# Changes to an antibody interface with a KfrA DNA-binding domain

The target is a KfrA N-terminal DNA-binding domain-containing protein from Sphingomonas, and the sequence used may be only one domain of it. The site covers a loop and helix near the N-terminus, together with helical residues further along the chain.

Target sequence: MMTEQITTVERAFELARSGACSSVNDLRQRLRREGYDAVHLHLHGASINKQLVDLMHAAKGSSGAE

Starting antibody Fv: VH: QVQLVQSGAEVVKPGASVKVSCKASGYTITSYSTHWVRQAPGQGLEWIGSILARVGLINYAQKFQGRATLTVDTSISTAYMELSRLRSDDTAVYYCTRFDPRRGIGMDVWGKGTTVTVSS VL: DIVMTQTPLSLSVTPGQPASISCKSSQSYVDEYGDTLLSWYLQKPGQSPQSLIYKVSNRHSGVPDRFSGSGSGTDFTLKISRVEAEDVGVYYCGQEDNYLMTFGSGTKVEIK

Modelled complex:
């Protein structure tokens, strides 16, 4: 509904796990297209970025396994 | 009806690891982040980390990075916190609690705590 | 990281008198919903913490209206209009910042 939509970080993790994004920049662009504001601010930090990269790599590994 | 049930007290030796469980009932564990907080005897609350199992988001306080490991087994609605390379100053009561980041209602439900004693 | 400075460290209060606890954060934070996730918790002797106030000023269900929270930016206050014997314990402020949590050092409230 209104204030209970999922957060920018939650959506970023969903996109990373889906295998649809190949880089953090790609992922940020998709978030902006989905209507999220200030994406860079909410995805700031080495821990979050490392986790996103690891998730995107794992998603491609699963897809690549077939 | 909503509750968090934690595993029993542990006595462990320095250098060992401990794994504390936290079973969620009355709600869907993936709908909330699960936070771990400890309290040494006579001391305040110290945040350890959080896990949002729905998307796999994990955060640790800097002090615990590399020593703490948070997991969730969604099939049994149970969160786990493992702390390795234990020292005597890790002696504390370890709490699990939940938080909904979308509604921001704070940590509204807490486990009763698990006493971990590191005895040299 | 955000540091929460809580004052005083202890409070000895005559029953029926007011009490006030201050919590100051090292930097302000507002989440993407426009909220400051500053909460107050009470830990009564021998118990787990319990939530009193969320989002600065909102009382949790069942919390008496003698408890009120206020503040903005970096400065926050919990007030108890008339302290009762059941209010004894340690009060903590806590702020959630993008899935991270920081607690104040606690304020012990006791009856004199």
């Amino acid at each position: 509904m209104m204030t209970e939509q999922i957060t920018t970080v939650e959506r970023a993790f969903e996109l990373a796990r889906s295998g649809a994004c190949s880089s953090v920049n790609d992922l940020r662009q998709r978030l902006r297209r989905e209507g999220y504001d200030a994406v860079h601010l909410h995805l700031h930090g080495a821990s979050i970025n490392k986790q996103l990269v690891d998730l995107m790599h794992a998603a491609k590994g699963s897809s690549g396994a077939e | 009806q909503v509750q968090l049930v934690q595993s029993g007290a542990e006595v462990v030796k320095p250098g060992a690891s401990v794994k504390v469980s936290c079973k969620a009932s009355g709600y869907t564990i993936t709908s909330y982040s699960t936070h771990w907080v400890r309290q040494a005897p006579g001391q305040g609350l110290e945040w350890i980390g959080s896990i949002l199992a729905r998307v796999g988001l994990i955060n640790y306080a800097q002090k615990f990075q590399g020593r703490a490991t948070l997991t969730v087994d969604t099939s049994i609605s149970t969160a786990y916190m493992e702390l390795s390379r234990l020292r005597s100053d890790d002696t504390a009561v370890y709490y699990c609690t939940r938080f909904d980041p979308r509604r921001g209602i704070g940590m509204d439900v807490w486990g009763k705590g698990t006493t971990v004693t590191v005895s040299s | 990281d955000i540091v929460m400075t809580q004052t005083p460290l202890s409070l000895s209060v005559t029953p029926g008198q007011p009490a006030s606890i201050s919590c100051k954060s090292s930097q302000s934070y507002v989440d993407e919903y426009g909220d400051t996730l500053l909460s107050w918790y009470l830990q009564k002797p021998g118990q787990s913490p319990q939530s009193l106030i969320y989002k600065v000023s909102n009382r949790h269900s069942g919390v008496p209206d003698r408890f009120s929270g206020s503040g903005s930016g970096t400065d926050f206050t919990l007030k108890i209009s008339r302290v009762e014997a059941e209010d004894v314990g340690v009060y903590y402020c806590g702020q959630e910042d993008n899935y991270l949590m920081t607690f104040g050092s606690g304020t012990k409230v006791e009856i004199k």

All structures and outcomes come from computer prediction, and none is measured. The prefixes H: and L: mark the antibody's heavy and light chains, and unprefixed residues belong to the target. Numbering is sequential along each chain.

In the starting model, CDR-H2 lies against Val9, Glu10 and Phe13 and reaches Gln51. H:Arg54 forms salt bridges with Glu10 and Glu14, while CDR-H3 meets Ile6 and Glu10. The light chain contacts the N-terminal stretch and His42. Each trial is compared with its parent, the best design up to that point.

## Heavy-chain loops around Glu10, Phe13 and Gln51

Trial 1, H:Arg102Phe + H:Arg103Ala, is predicted to be very harmful. In the parent, H:Arg102 rests against Ile6 and forms a salt bridge with Glu10, whereas H:Arg103 only grazes Glu4. The variant cannot be placed reliably on the target. Removing positive charge beside an acidic surface is a plausible cause, although the two changes are not separated.

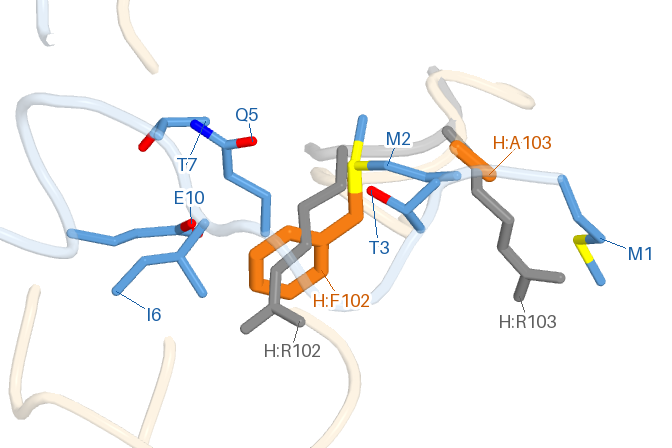
H:Arg102Phe + H:Arg103Ala near Gln5, Ile6, Thr7 and Glu10, with old side chains in gray, new ones in orange and target residues in blue. Each close-up shows one of several predicted models, with close polar atoms joined by dashes; some don't hold up in repeat predictions, and the text doesn't count them.

In trial 2, H:Ser33Thr + H:Ile58Phe, the modelled interaction gets stronger, and the variant becomes the parent. H:Phe58 keeps the backbone hydrogen bond that isoleucine makes to Gln51 and adds packing against that residue. Neither serine nor threonine at H:33 has a steady target contact. The aromatic ring is therefore the likelier contributor, but this pair alone cannot establish that.

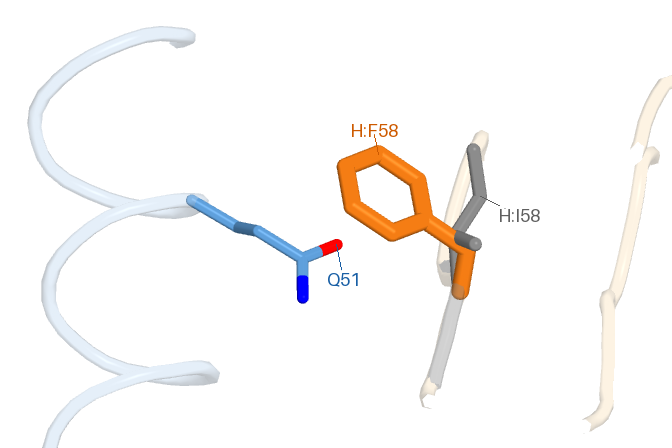
H:Ile58Phe beside Gln51.

Trial 3, H:Val55Glu, underperforms in silico by a wide margin. The valine sits against Phe13, and with glutamate no dependable arrangement of the complex emerges. A carboxylate probably suits this hydrophobic contact poorly, and it may also be repelled by nearby Glu10 and Glu14.

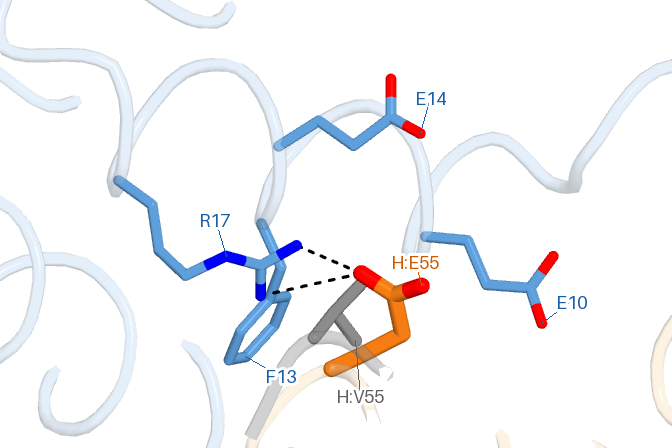
H:Val55Glu with Glu10, Phe13, Glu14 and Arg17.

Trial 4, H:Pro101Tyr + L:Leu100Ile, is expected to help, and both changes are carried forward. Proline only brushes Thr7 and Glu10, whereas tyrosine lies against both and hydrogen-bonds to Glu10. H:Val55 also gains contact with Glu10 and a backbone hydrogen bond to Arg17. L:100 has no consistent target contact before or after, which suggests, without proving, that the gain comes from the tyrosine's longer reach.

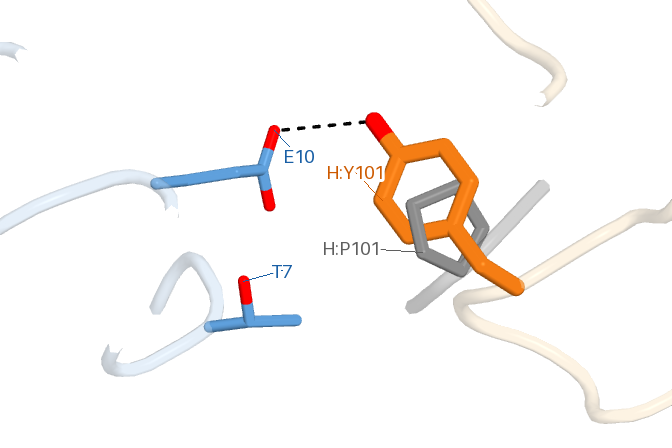
H:Pro101Tyr next to Thr7 and Glu10.

With H:Leu52Glu + H:Tyr101Leu in trial 5, the modelled interaction gets much weaker. H:Glu52 still touches Glu10, as the leucine does, but now brings like charges together. H:Leu101 retains contact with Thr7 while losing the tyrosine's packing and hydrogen bond with Glu10. Both changes appear to worsen the surroundings of the same glutamate, and their shares of the loss are unknown.

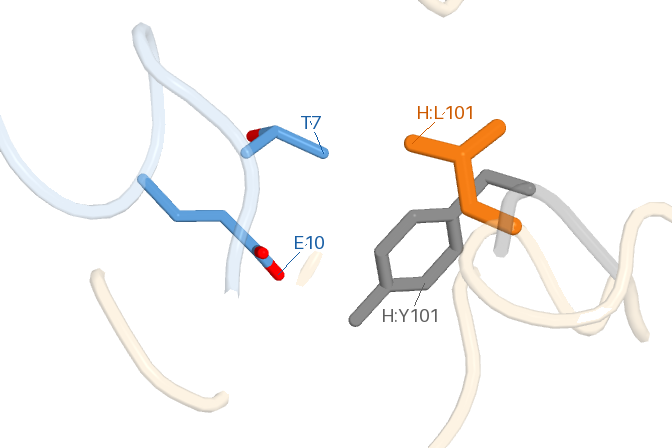
H:Tyr101Leu with Thr7 and Glu10.

Trial 6, H:Leu57Ser + H:Phe58Trp, is expected to hurt. H:Leu57 spans Val9 and Phe13, but the small, polar serine reaches only Phe13. H:Trp58 preserves both the packing and the backbone hydrogen bond at Gln51. Reduced cover of the hydrophobic surface is the more visible explanation, though a cost from the bulkier tryptophan remains possible.

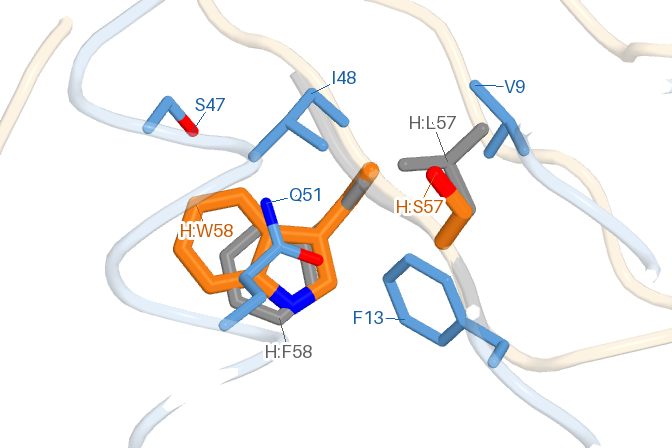
H:Leu57Ser + H:Phe58Trp among Val9, Phe13, Ser47, Ile48 and Gln51.

Trial 7 combines H:Leu52Phe + H:Phe58Ser and substantially underperforms in silico. H:Phe52 adds Val9 to the existing Glu10 contact, while H:Ser58 keeps only the backbone bond to Gln51. Elsewhere, H:Leu57 trades Val9 for Ile48 and L:Asn98 gains packing against His42, but H:Arg54 loses its salt bridge to Glu14 and L:Tyr33 leaves Thr7. The interface seems to shift, with the new contacts failing to make up for those lost.

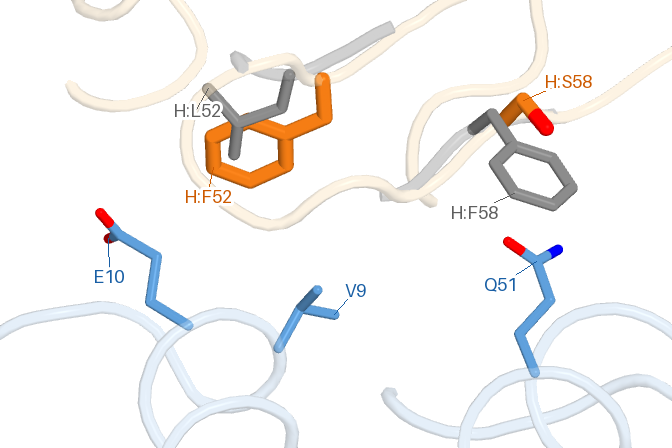
H:Leu52Phe + H:Phe58Ser with Val9, Glu10 and Gln51.

## Light-chain loops and the Gln51 contact

Trial 8, L:Tyr29Arg, is predicted to be strongly harmful. The tyrosine makes only glancing contact with His42, and the arginine has no steady partner on the target. Packing is lost elsewhere, between H:Arg102 and Ile6, L:Glu32 and Thr8, and L:Tyr33 and Thr7. The effect may thus be indirect, with the tyrosine supporting a CDR-L1 shape that positions other residues.

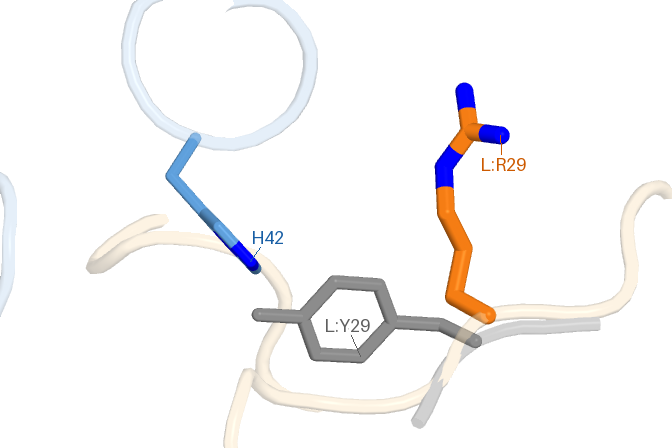
L:Tyr29Arg near His42.

Trial 9, H:Phe58Glu + L:Glu32Leu, is expected to hurt severely. In the parent, L:Glu32 fits against Thr7, Thr8 and His42 and hydrogen-bonds to the backbone and side chain of Thr8. Leucine's side chain cannot form such bonds, and H:Glu58 lacks the ring that meets Gln51. The variant has no reliable placement, so these explanations rest on the parent's contacts.

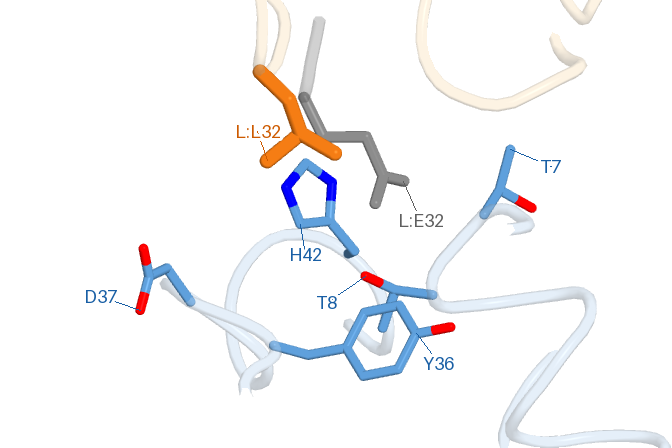
L:Glu32Leu, overlaid on the parent's pose, with Thr7, Thr8, Tyr36, Asp37 and His42.

In trial 10, H:Phe58Asn + L:Tyr99Leu, the modelled interaction gets far weaker. L:Tyr99 hydrogen-bonds to Thr7 and leans on Val9, a combined polar and hydrophobic role that leucine cannot reproduce. The aromatic ring beside Gln51 is removed at the same time. The variant's position on the target is uncertain, and either change could contribute.

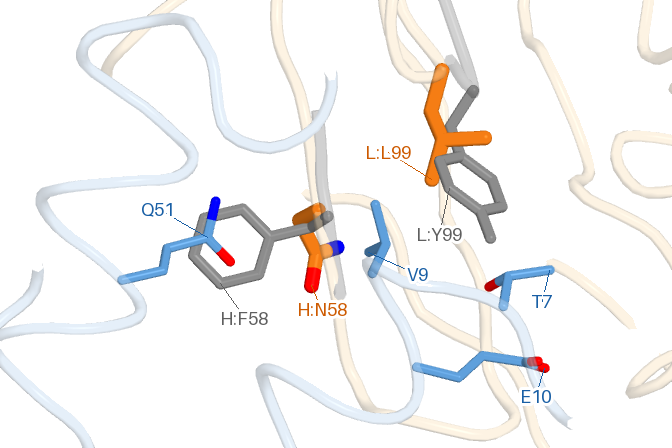
H:Phe58Asn + L:Tyr99Leu with Thr7, Val9, Glu10 and Gln51.

## CDR-H2 between Val9 and Gln51

Trial 11, H:Leu57Tyr, greatly outperforms the parent in silico and replaces it. Tyrosine keeps the leucine's contacts with Val9 and Phe13 and extends to Ile48 and Gln51. Its larger ring appears to bridge a mostly hydrophobic surface formed by separate helical segments. H:Leu52 loses its contact with Glu10, but any cost is outweighed.

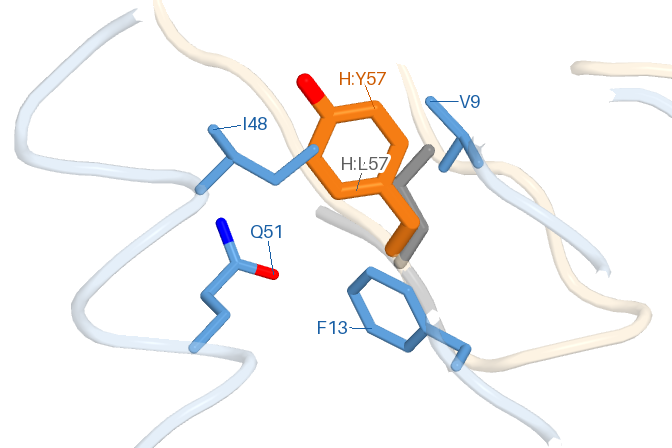
H:Leu57Tyr among Val9, Phe13, Ile48 and Gln51.

Trial 12 makes H:Phe58Asn alone, and it is predicted to be harmful. The backbone hydrogen bond to Gln51 survives, but the packing against that residue disappears. This single change supports a contribution from the phenylalanine ring. The loss is smaller than in trial 10, hinting that L:Tyr99Leu adds its own cost there, although the parents differ.

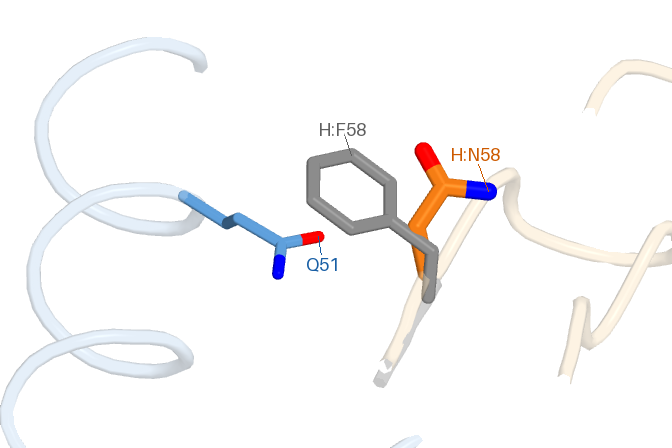
H:Phe58Asn beside Gln51.

## CDR-L1 and CDR-H3 around Thr7

Trial 13, L:Tyr33Arg, is predicted to be harmless but brings no clear gain, so the parent is retained. The tyrosine hydrogen-bonds to the Gln5 backbone and rests on Thr7, whereas arginine makes no lasting target contact. The contacts do not explain the unchanged result, and those lost may simply contribute little.

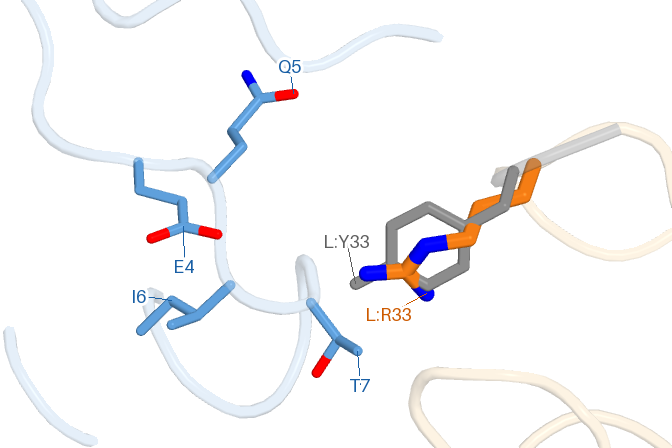
L:Tyr33Arg alongside Glu4, Gln5, Ile6 and Thr7.

With H:Tyr101Lys in trial 14, the modelled interaction gets weaker. Lysine only skims Thr7, giving up the tyrosine's packing against Thr7 and Glu10 and its hydrogen bond to Glu10. H:Leu52 regains contact with Glu10, but the lysine forms no salt bridge there. The position seems to reward a well-fitted ring and hydroxyl more than a flexible positive charge.

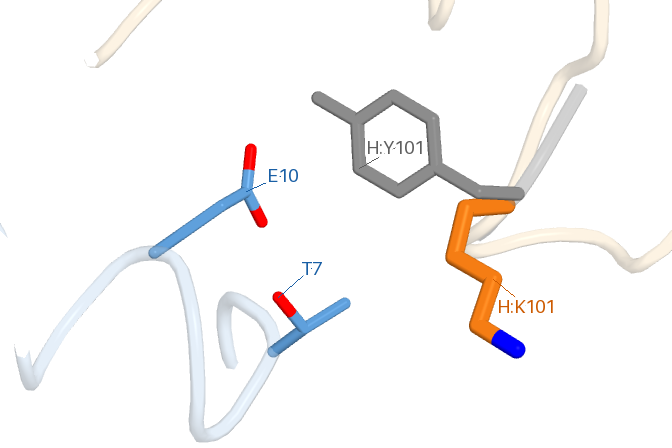
H:Tyr101Lys next to Thr7 and Glu10.

## The Gln51 and Thr8 sides of the site

Trial 15, H:Tyr57Leu + H:Phe58Ile, underperforms heavily in silico. Both positions return to their starting residues. H:Leu57 still covers Val9 and Phe13 but falls short of Ile48 and Gln51, and H:Ile58 retains only its backbone bond to Gln51. Renewed contact between H:Leu52 and Glu10 does not compensate. The result agrees with trials 11 and 12 in favoring rings at these positions.

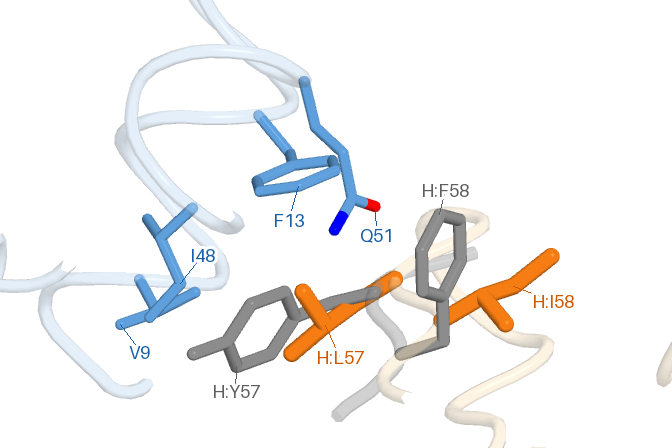
H:Tyr57Leu + H:Phe58Ile with Val9, Phe13, Ile48 and Gln51.

Trial 16, H:Phe58Ile + L:Glu32Phe, is expected to hurt greatly. L:Phe32 lies against Gln5, Thr7 and Tyr36, but lacks the glutamate's hydrogen bonds to Thr8 and its contact with His42. H:Ile58 again loses packing at Gln51, and H:Arg102 comes away from Ile6. Together with trial 9, this suggests that hydrophobic bulk is a poor substitute for polar bonding at L:32, though both trials also alter H:58.

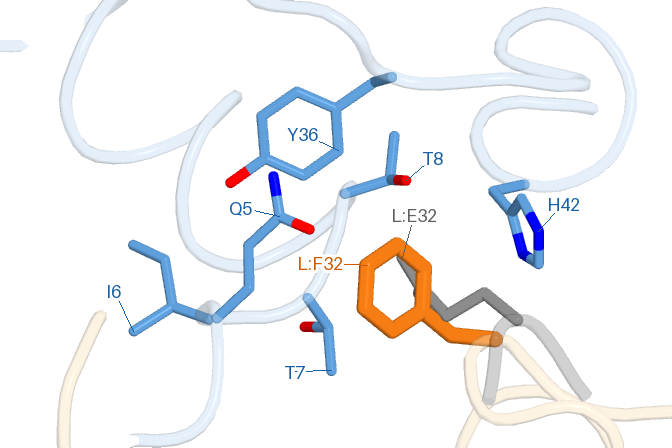
L:Glu32Phe among Gln5, Ile6, Thr7, Thr8, Tyr36 and His42.

## The interface as a whole

The best design is the variant from trial 11, which carries H:Ser33Thr + H:Leu57Tyr + H:Ile58Phe + H:Pro101Tyr + L:Leu100Ile. It far outperforms the starting design in silico, and its interface is predicted with confidence.

Final sequence: VH: QVQLVQSGAEVVKPGASVKVSCKASGYTITSYTTHWVRQAPGQGLEWIGSILARVGYFNYAQKFQGRATLTVDTSISTAYMELSRLRSDDTAVYYCTRFDYRRGIGMDVWGKGTTVTVSS VL: DIVMTQTPLSLSVTPGQPASISCKSSQSYVDEYGDTLLSWYLQKPGQSPQSLIYKVSNRHSGVPDRFSGSGSGTDFTLKISRVEAEDVGVYYCGQEDNYIMTFGSGTKVEIK

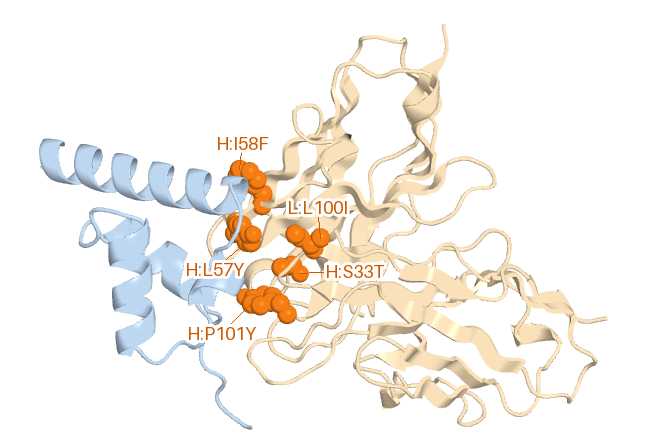
The whole final complex, with the target in pale blue, the antibody in pale orange and side chains that differ from the start as orange spheres.

The predictions favor aromatic side chains at three heavy-chain positions: H:Tyr57 across Val9, Phe13, Ile48 and Gln51, H:Phe58 against Gln51, and H:Tyr101 against Thr7 and Glu10, with a hydrogen bond to the latter. Single changes support each of these. They also support keeping the nonpolar H:Val55 against Phe13 and retaining L:Tyr29, whose role is probably structural.

The favored design meets the acidic Glu10 and Glu14 with H:Arg54, and Glu10 also with H:Arg102. It offers hydrogen-bonding side chains to Thr8 and Thr7 through L:Glu32 and L:Tyr99. This evidence is less direct, because H:Arg54 is never varied and the others change only in pairs. L:Tyr33 tolerates arginine, and H:Thr33 and L:Ile100 have no demonstrated benefit of their own.

The predictions disfavor acidic residues at H:52 or H:55, removal of the CDR-H3 arginine pair, smaller non-aromatic residues at H:57, H:58 or H:101, and purely hydrophobic replacements for L:Glu32 or L:Tyr99. Overall, they favor broader aromatic packing that leaves the salt bridges and the hydrogen bonds to Thr7 and Thr8 intact.